Substitutions in a nanobody directed at a Mesotoga Nudix hydrolase domain-containing protein

Target sequence: MKVEFYERCQIEDKKLMYAVVVSNYRGSWLFVRHKARTTWEIPGGRREYDEPIIETAHRELFEETGALKYVLTEVCDYSVTGDSPDYGRVYFAEIAELGQLPSFEIAARTLSTNLPDQMTYPDIQSQIFEKVLAIRERGHLF

Starting nanobody sequence: EVQLVESGGGVVQPGGSLRLSCVASRISSIEWMSAWYRQTPGNQRDWLATIIGQDITLYADSVKGRFTVSRDNAKNTVYLQMNSLRPEDTALYYCRDRRNHYWGQGTLVTVSS

Modelled complex:
Amino acid sequence: MKVEFYERCQIEDKKLMYAVVVSNYRGSWLFVRHKARTTWEIPGGRREYDEPIIETAHRELFEETGALKYVLTEVCDYSVTGDSPDYGRVYFAEIAELGQLPSFEIAARTLSTNLPDQMTYPDIQSQIFEKVLAIRERGHLF
Amino acid sequence: EVQLVESGGGVVQPGGSLRLSCVASRISSIEWMSAWYRQTPGNQRDWLATIIGQDITLYADSVKGRFTVSRDNAKNTVYLQMNSLRPEDTALYYCRDRRNHYWGQGTLVTVSS
Repeated sequence: MKVEFYERCQIEDKKLMYAVVVSNYRGSWLFVRHKARTTWEIPGGRREYDEPIIETAHRELFEETGALKYVLTEVCDYSVTGDSPDYGRVYFAEIAELGQLPSFEIAARTLSTNLPDQMTYPDIQSQIFEKVLAIRERGHLF
Repeated sequence: EVQLVESGGGVVQPGGSLRLSCVASRISSIEWMSAWYRQTPGNQRDWLATIIGQDITLYADSVKGRFTVSRDNAKNTVYLQMNSLRPEDTALYYCRDRRNHYWGQGTLVTVSS
């Protein structure tokens, strides 16, 4: 499956199906594990009808991590072309305050200095994570 | 399930102000995220503003700087303060909680001289 990246906000909001929120808390990266799985994921999820993608990003970040105070920055857009084209928006969250993990679909959250070994979508999410690191290191928007 | 009731609409002149209220029947329905939308006849609902957690607020460009969303968790109420109203703000206004999949009747705002 091939991941293609696009400039920040290049894809129209209505075409975006996913928000992915690469999240940092006190210098560590935040990953989550869904109740039905044994693997880790970058926080995020599917757009629900009638909401803009930015609302999806905020909603999923809260529901999956319990973040209460943070700055959310748009980083880039992506597509996955293995099936039909699915578009997503990548955000970076600089989290200042984490609250209690809400009682939704997430079983656990973890903080790591690197990408965890057991990722649910290891190929796709590793590319997204590395893209965010590369943009951040080059002194970009955040 | 949970019902959301919008109120505070009315007729106001251009440049005027209104404050809309959204009251939930149960506290869990607005606990973390609530949003305001509006709709004109024959069109889809447009997102306007969202409040998440303690004080995270988002606004559509069309209302940024004129509208302010806020909440009072003790009263189970979310507010939309609308200032500098324009004729194009005339619409039926709705609030929504993450867990509510059904729209209520809304509250009508008419901006005309």

The site centered on a target helix bearing Ile54, Glu55, His58, Arg59, Phe62 and Glu63. It was flanked by a strand (Leu68 to Tyr70), an acidic loop (Glu48 to Pro52) and a loop carrying Phe104. Residues were numbered sequentially along each chain, not by an antibody scheme. All structures and effects on binding were computed, and none was measured. Each variant was compared with the baseline, the best design up to that point.

(1) Glycine in place of Gln54, in the nanobody's CDR2, was predicted to be neutral. Neither residue made steady contact with the target, which suggested that the glutamine side chain contributed little. The starting design remained the baseline.

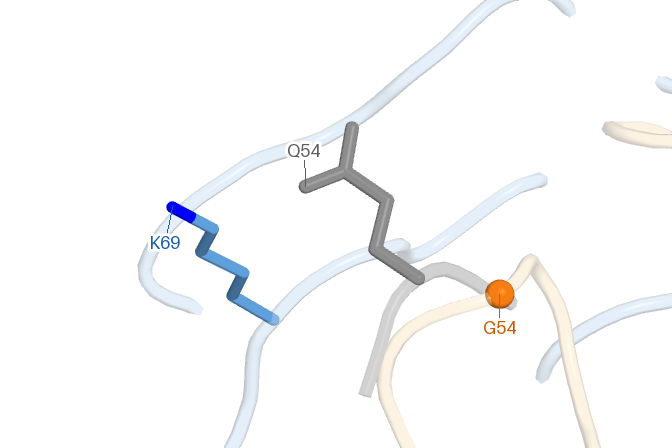
Glycine in place of Gln54 near target Lys69, with the old side chain in gray, the new one in orange and target residues in blue. These views use one predicted model apiece and draw its polar contacts as dashes; the text goes by what most predictions agree on, which may be fewer bonds.

(2) Lysine in place of Trp32, in CDR1, was computed to be unfavorable. The tryptophan had rested against target Phe62, whereas the variant could not be placed reliably on the target. A flexible, charged side chain was probably a poor replacement for an aromatic ring on this nonpolar surface.

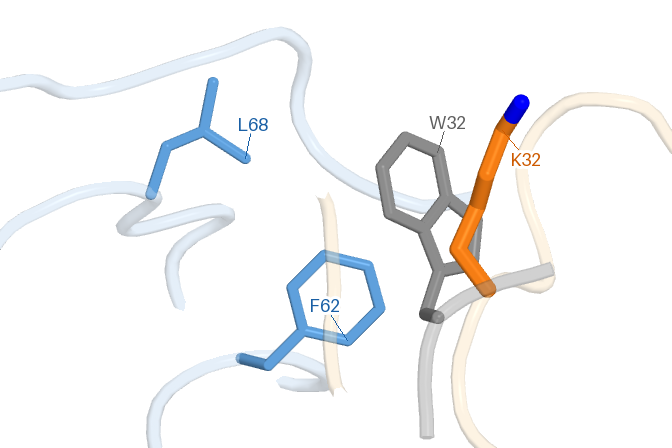
Lysine in place of Trp32, with target Phe62 and Leu68.

(3) Aspartate in place of Leu58, in CDR2, was predicted to diminish binding. The leucine had lain against target Ile54 and His58. The variant's binding geometry was uncertain, but a carboxylate would plausibly be costly to bury there, close to target Glu55.

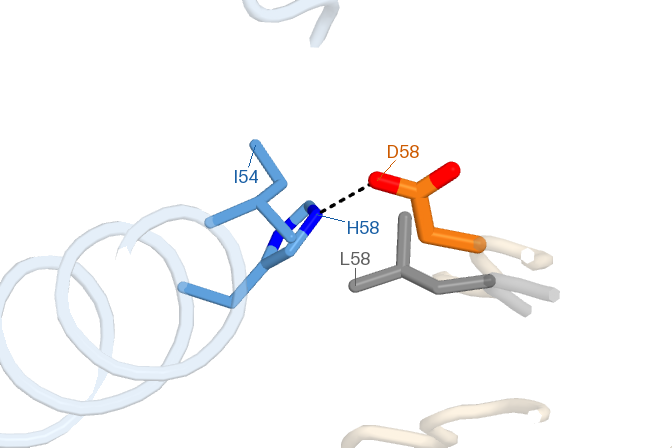
Aspartate in place of Leu58, with target Ile54 and His58.

(4) Serine in place of Glu31, in CDR1, was predicted to leave binding essentially unchanged. The glutamate had only grazed target Phe104, and the serine made no lasting contact. Nanobody Arg99 also lost its packing against Phe104, with no evident net cost. Glu31 was retained.

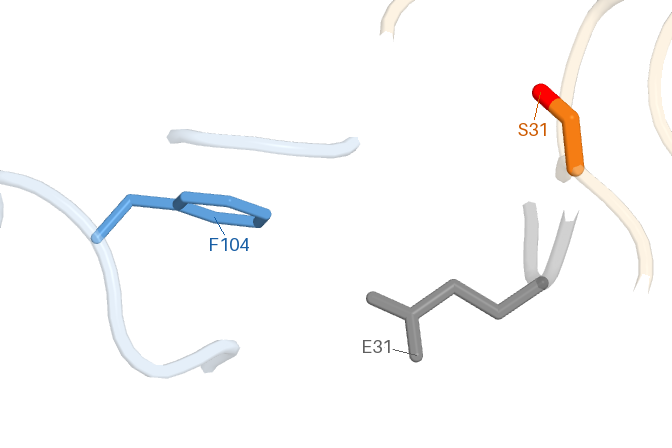
Serine in place of Glu31, with target Phe104.

(5) Glutamine in place of Arg98 together with glycine in place of His101, both in CDR3, was predicted to be deleterious. The arginine had formed a salt bridge with target Glu63, although it lay near the like charge of target Arg59, and the histidine had brushed target Tyr49. No dependable arrangement of the complex emerged. Loss of the positive charge may have mattered, but the two substitutions could not be assessed separately.

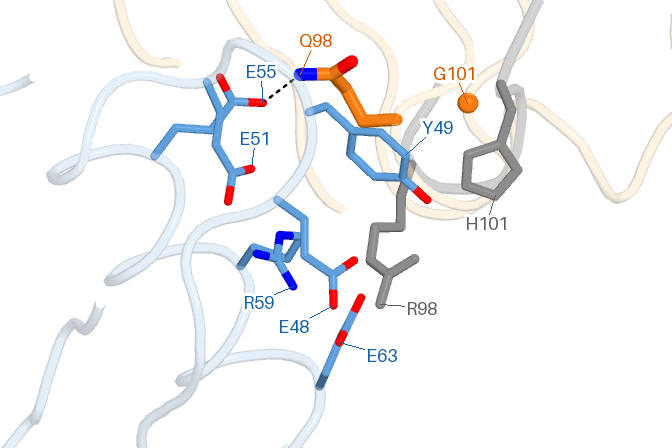
Glutamine in place of Arg98 and glycine in place of His101, with target Tyr49, Arg59, Glu63 and nearby glutamates.

(6) Isoleucine in place of Leu58 was predicted to boost binding. It preserved the contacts with target Ile54 and His58 and added packing against Glu55, while nanobody His101 settled against target Tyr49. Branching nearer the backbone apparently fitted the helix surface better. This variant became the baseline.

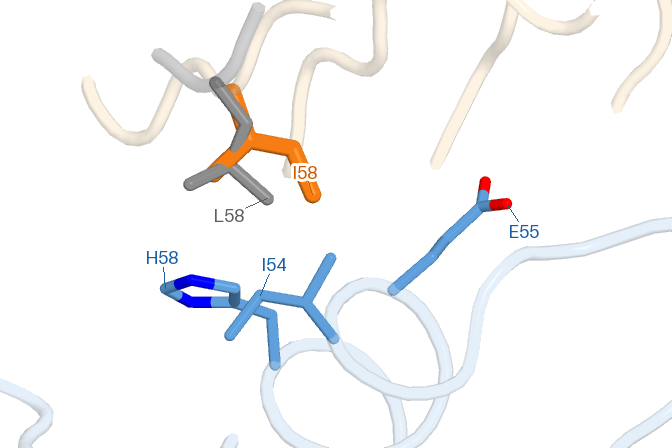
Isoleucine in place of Leu58, with target Ile54, Glu55 and His58.

(7) Leucine in place of Ile56, in CDR2, was computed to be unfavorable. The isoleucine had packed against target Tyr70, and the variant's position on the target was poorly defined. Because the two residues are isomers, side-chain shape or backbone preference was a likelier cause than hydrophobicity.

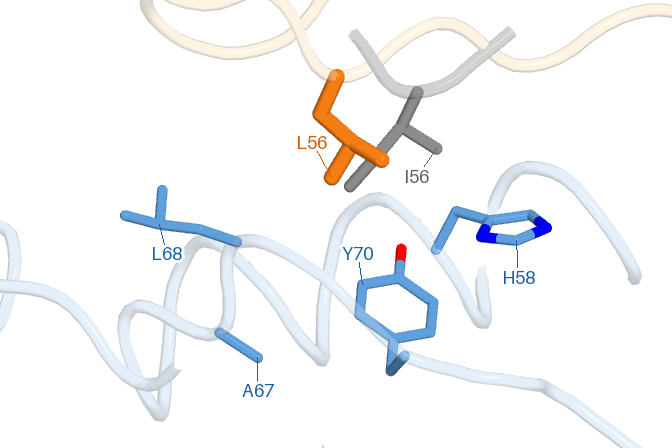
Leucine in place of Ile56, with target His58, Leu68 and Tyr70.

(8) Lysine in place of Arg98 was predicted to be beneficial. The arginine's salt bridge to target Glu63 gave way to bridges with Glu51 and Glu55, and the close approach to target Arg59 disappeared. The charge thus seemed to have reached a more uniformly acidic environment. Elsewhere, nanobody Trp47 gained a hydrogen bond to target Glu55, and nanobody His101 lost one to target Tyr49. Lys98 was carried forward.

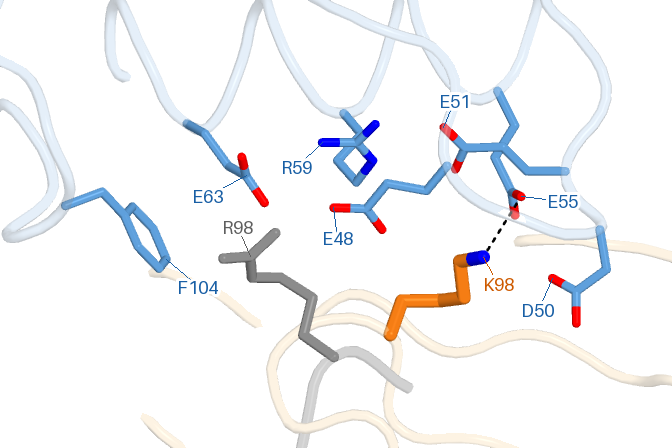
Lysine in place of Arg98, with target Glu51, Glu55, Arg59 and Glu63.

(9) Phenylalanine in place of Glu31 was predicted to diminish binding. The glutamate had made only marginal contact with target Phe62, and the new ring found no steady partner. These contacts did not account for the decline.

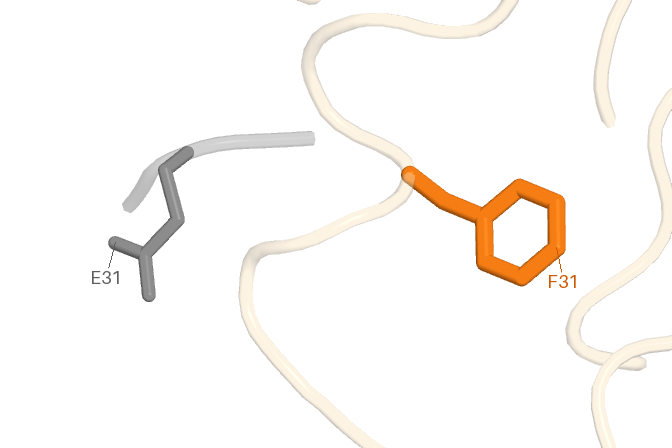
Phenylalanine in place of Glu31, with the earlier nanobody overlaid on the new pose and no target residue near enough to draw.

(10) Lysine in place of Thr50, in CDR2, was predicted to be strongly deleterious. The threonine had both packed against target Glu55 and hydrogen-bonded to it. Although lysine could in principle pair with that glutamate, the variant yielded no trustworthy model of the complex. The position probably had room for a small hydroxyl-bearing residue but not for a long, charged one.

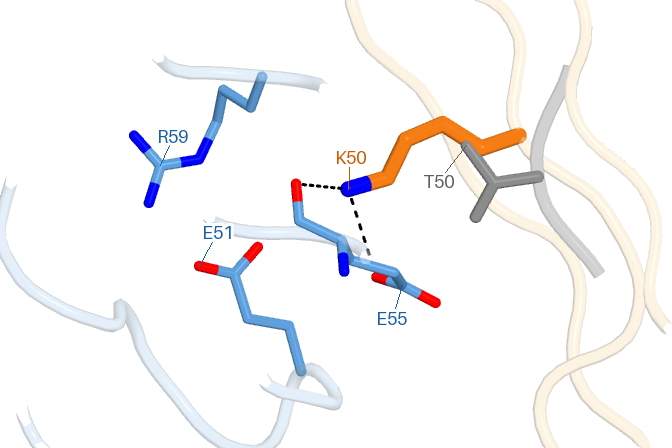
Lysine in place of Thr50, with target Glu51, Glu55 and Arg59.

(11) Glycine in place of Gln54, now in a nanobody carrying Ile58 and Lys98, was computed to be favorable. The glutamine had lacked a steady partner, the glycine lightly touched target Leu68, and nanobody Trp47 lost its hydrogen bond to target Glu55. These changes did not clearly explain the gain, and the contrast with variant 1 suggested that the effect depended on the surrounding sequence. Gly54 entered the baseline.

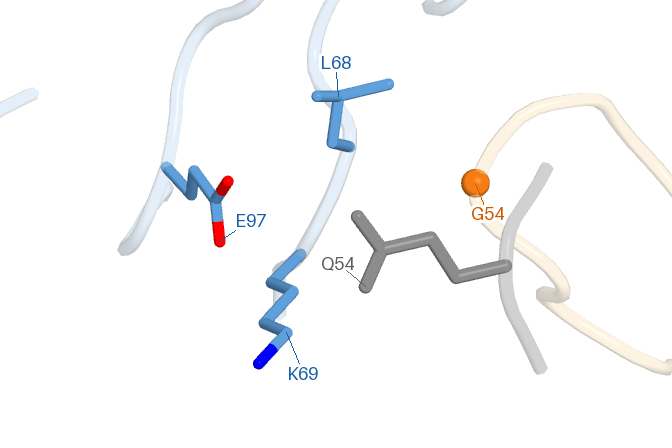
Glycine in place of Gln54, with target Leu68, Lys69 and Glu97.

(12) Aspartate in place of Arg99, in CDR3, was predicted to diminish binding sharply. Packing against target Phe104 was lost, as were the salt bridges from nanobody Lys98 to target Glu51 and Glu55. New contacts from nanobody Trp32, Tyr37 and Trp47 to target Pro102, Asp50 and Glu55, respectively, did not compensate. Since the Phe104 contact had appeared dispensable in variant 4, the likelier cause was that a negative charge beside Lys98 disturbed its pairing with the acidic patch.

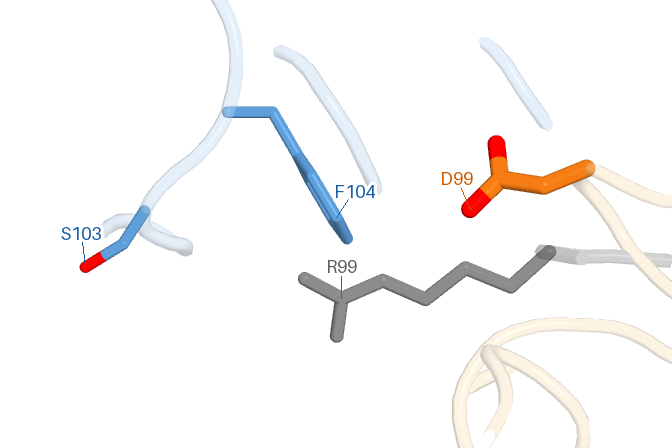
Aspartate in place of Arg99, with target Ser103 and Phe104.

(13) Histidine in place of Ile58 was computed to be highly unfavorable. The new ring still packed against target Glu55 and His58 and even hydrogen-bonded to the latter, but nanobody Lys98 now lay near the like charge of target Arg59. A flat, polar ring may have shifted the interface at a cost that the hydrogen bond could not repay.

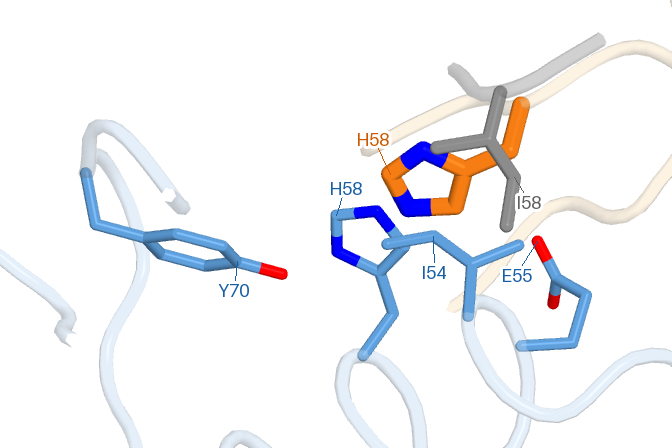
Histidine in place of Ile58, with target Ile54, Glu55, His58 and Tyr70.

(14) Alanine in place of Ile58 was predicted to be deleterious. The isoleucine had covered target Glu55 and His58, whereas the methyl group scarcely reached His58. Nanobody Tyr37 and Trp47 gained hydrogen bonds to target Glu55, and Trp47 met target Ile54, but this apparently did not make up for the missing nonpolar bulk.

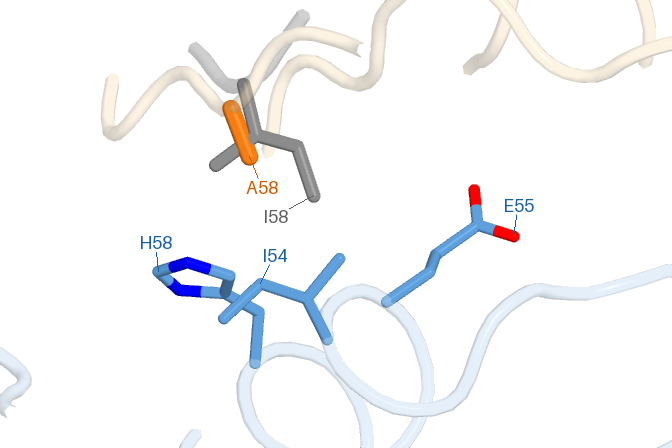
Alanine in place of Ile58, with target Ile54, Glu55 and His58.

(15) Threonine in place of Ile52, in CDR2, was predicted to boost binding. Both residues packed against target His58, and the gains lay elsewhere: nanobody Trp32, Met33 and Tyr37 made new contacts with target Pro102, His58 and Asp50, respectively. The smaller side chain may have let the surfaces sit closer together. Thr52 was kept.

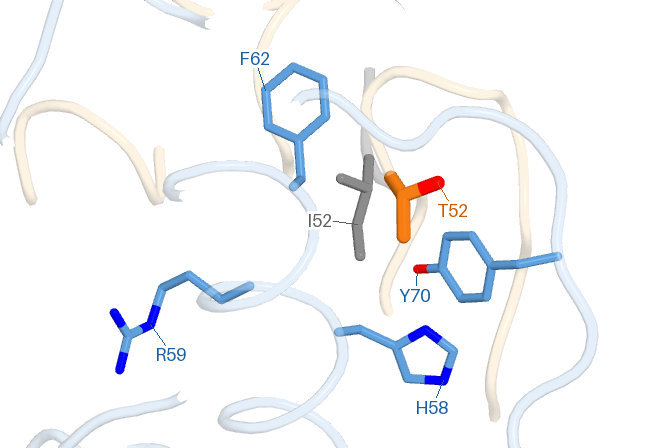
Threonine in place of Ile52, with target His58, Arg59, Phe62 and Tyr70.

(16) Leucine in place of Ile58, a return to the starting residue, was computed to be unfavorable. The isoleucine had spanned target Ile54, Glu55 and His58, while the leucine reached only His58. This mirrored variant 6 and again pointed to a preference for the shape of isoleucine.

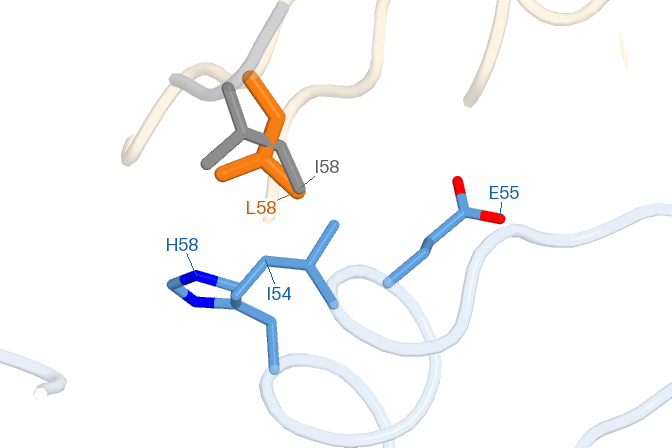
Leucine in place of Ile58, with target Ile54, Glu55 and His58.

(17) Leucine in place of Met33, in CDR1, together with proline in place of Gly53, in CDR2, was predicted to be beneficial. The leucine kept the methionine's contacts with target His58 and Arg59 and extended to Phe62. The glycine had only skimmed target Phe62 and Leu68, whereas the proline packed against Phe62 and may also have stiffened the loop. Fuller coverage of that ring was a plausible explanation, although neither substitution could be credited alone. Both were retained.

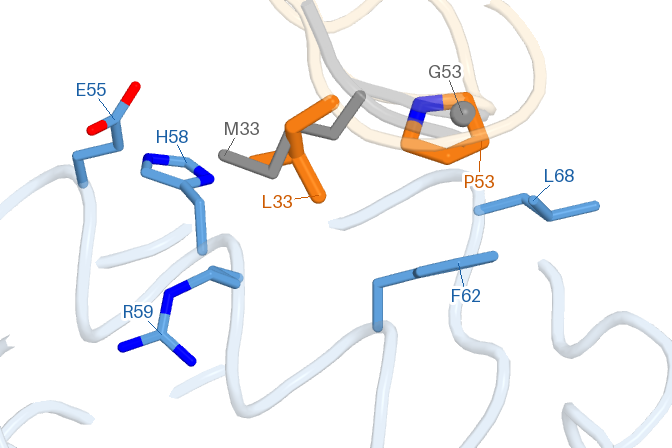
Leucine in place of Met33 and proline in place of Gly53, with target His58, Arg59, Phe62 and Leu68.

Variant 17 was the best design overall, combining Leu33, Thr52, Pro53, Gly54, Ile58 and Lys98. Its interface was modelled with confidence, and it was predicted to bind far better than the starting nanobody.

Final nanobody sequence: EVQLVESGGGVVQPGGSLRLSCVASRISSIEWLSAWYRQTPGNQRDWLATITPGDITIYADSVKGRFTVSRDNAKNTVYLQMNSLRPEDTALYYCRDKRNHYWGQGTLVTVSS

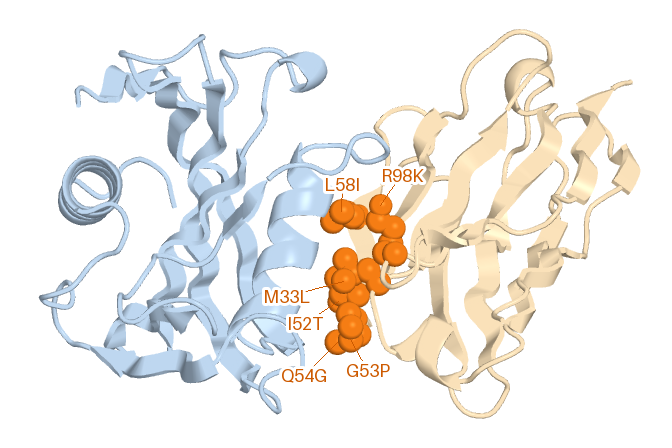
The final complex, with the target in pale blue, the nanobody in pale orange and side chains that differ from the start as orange spheres.

The predictions favored close, largely nonpolar coverage of the target helix. Nanobody Trp32, Leu33 and Pro53 surrounded target Phe62, with Trp32 also reaching Pro102 and Phe104 and hydrogen-bonding to Glu63. Nanobody Ile58 and the compact Thr52 met target His58. Along the target strand, nanobody Ile56 lay against Tyr70, and the backbone of nanobody Gly54 hydrogen-bonded to Lys69.

At the acidic patch, the predictions favored well-placed positive charges and hydrogen-bond donors. Nanobody Lys98 paired with target Asp50, Glu51 and Glu55, away from Arg59. Nanobody Arg96 and Tyr37 engaged target Asp50, and nanobody Thr50 hydrogen-bonded to target Glu55. The predictions argued against lysine at nanobody positions 32 and 50, aspartate at 99, phenylalanine at 31 and leucine at 56. At position 58, isoleucine was preferred to its isomer and to the smaller, polar and charged residues tried.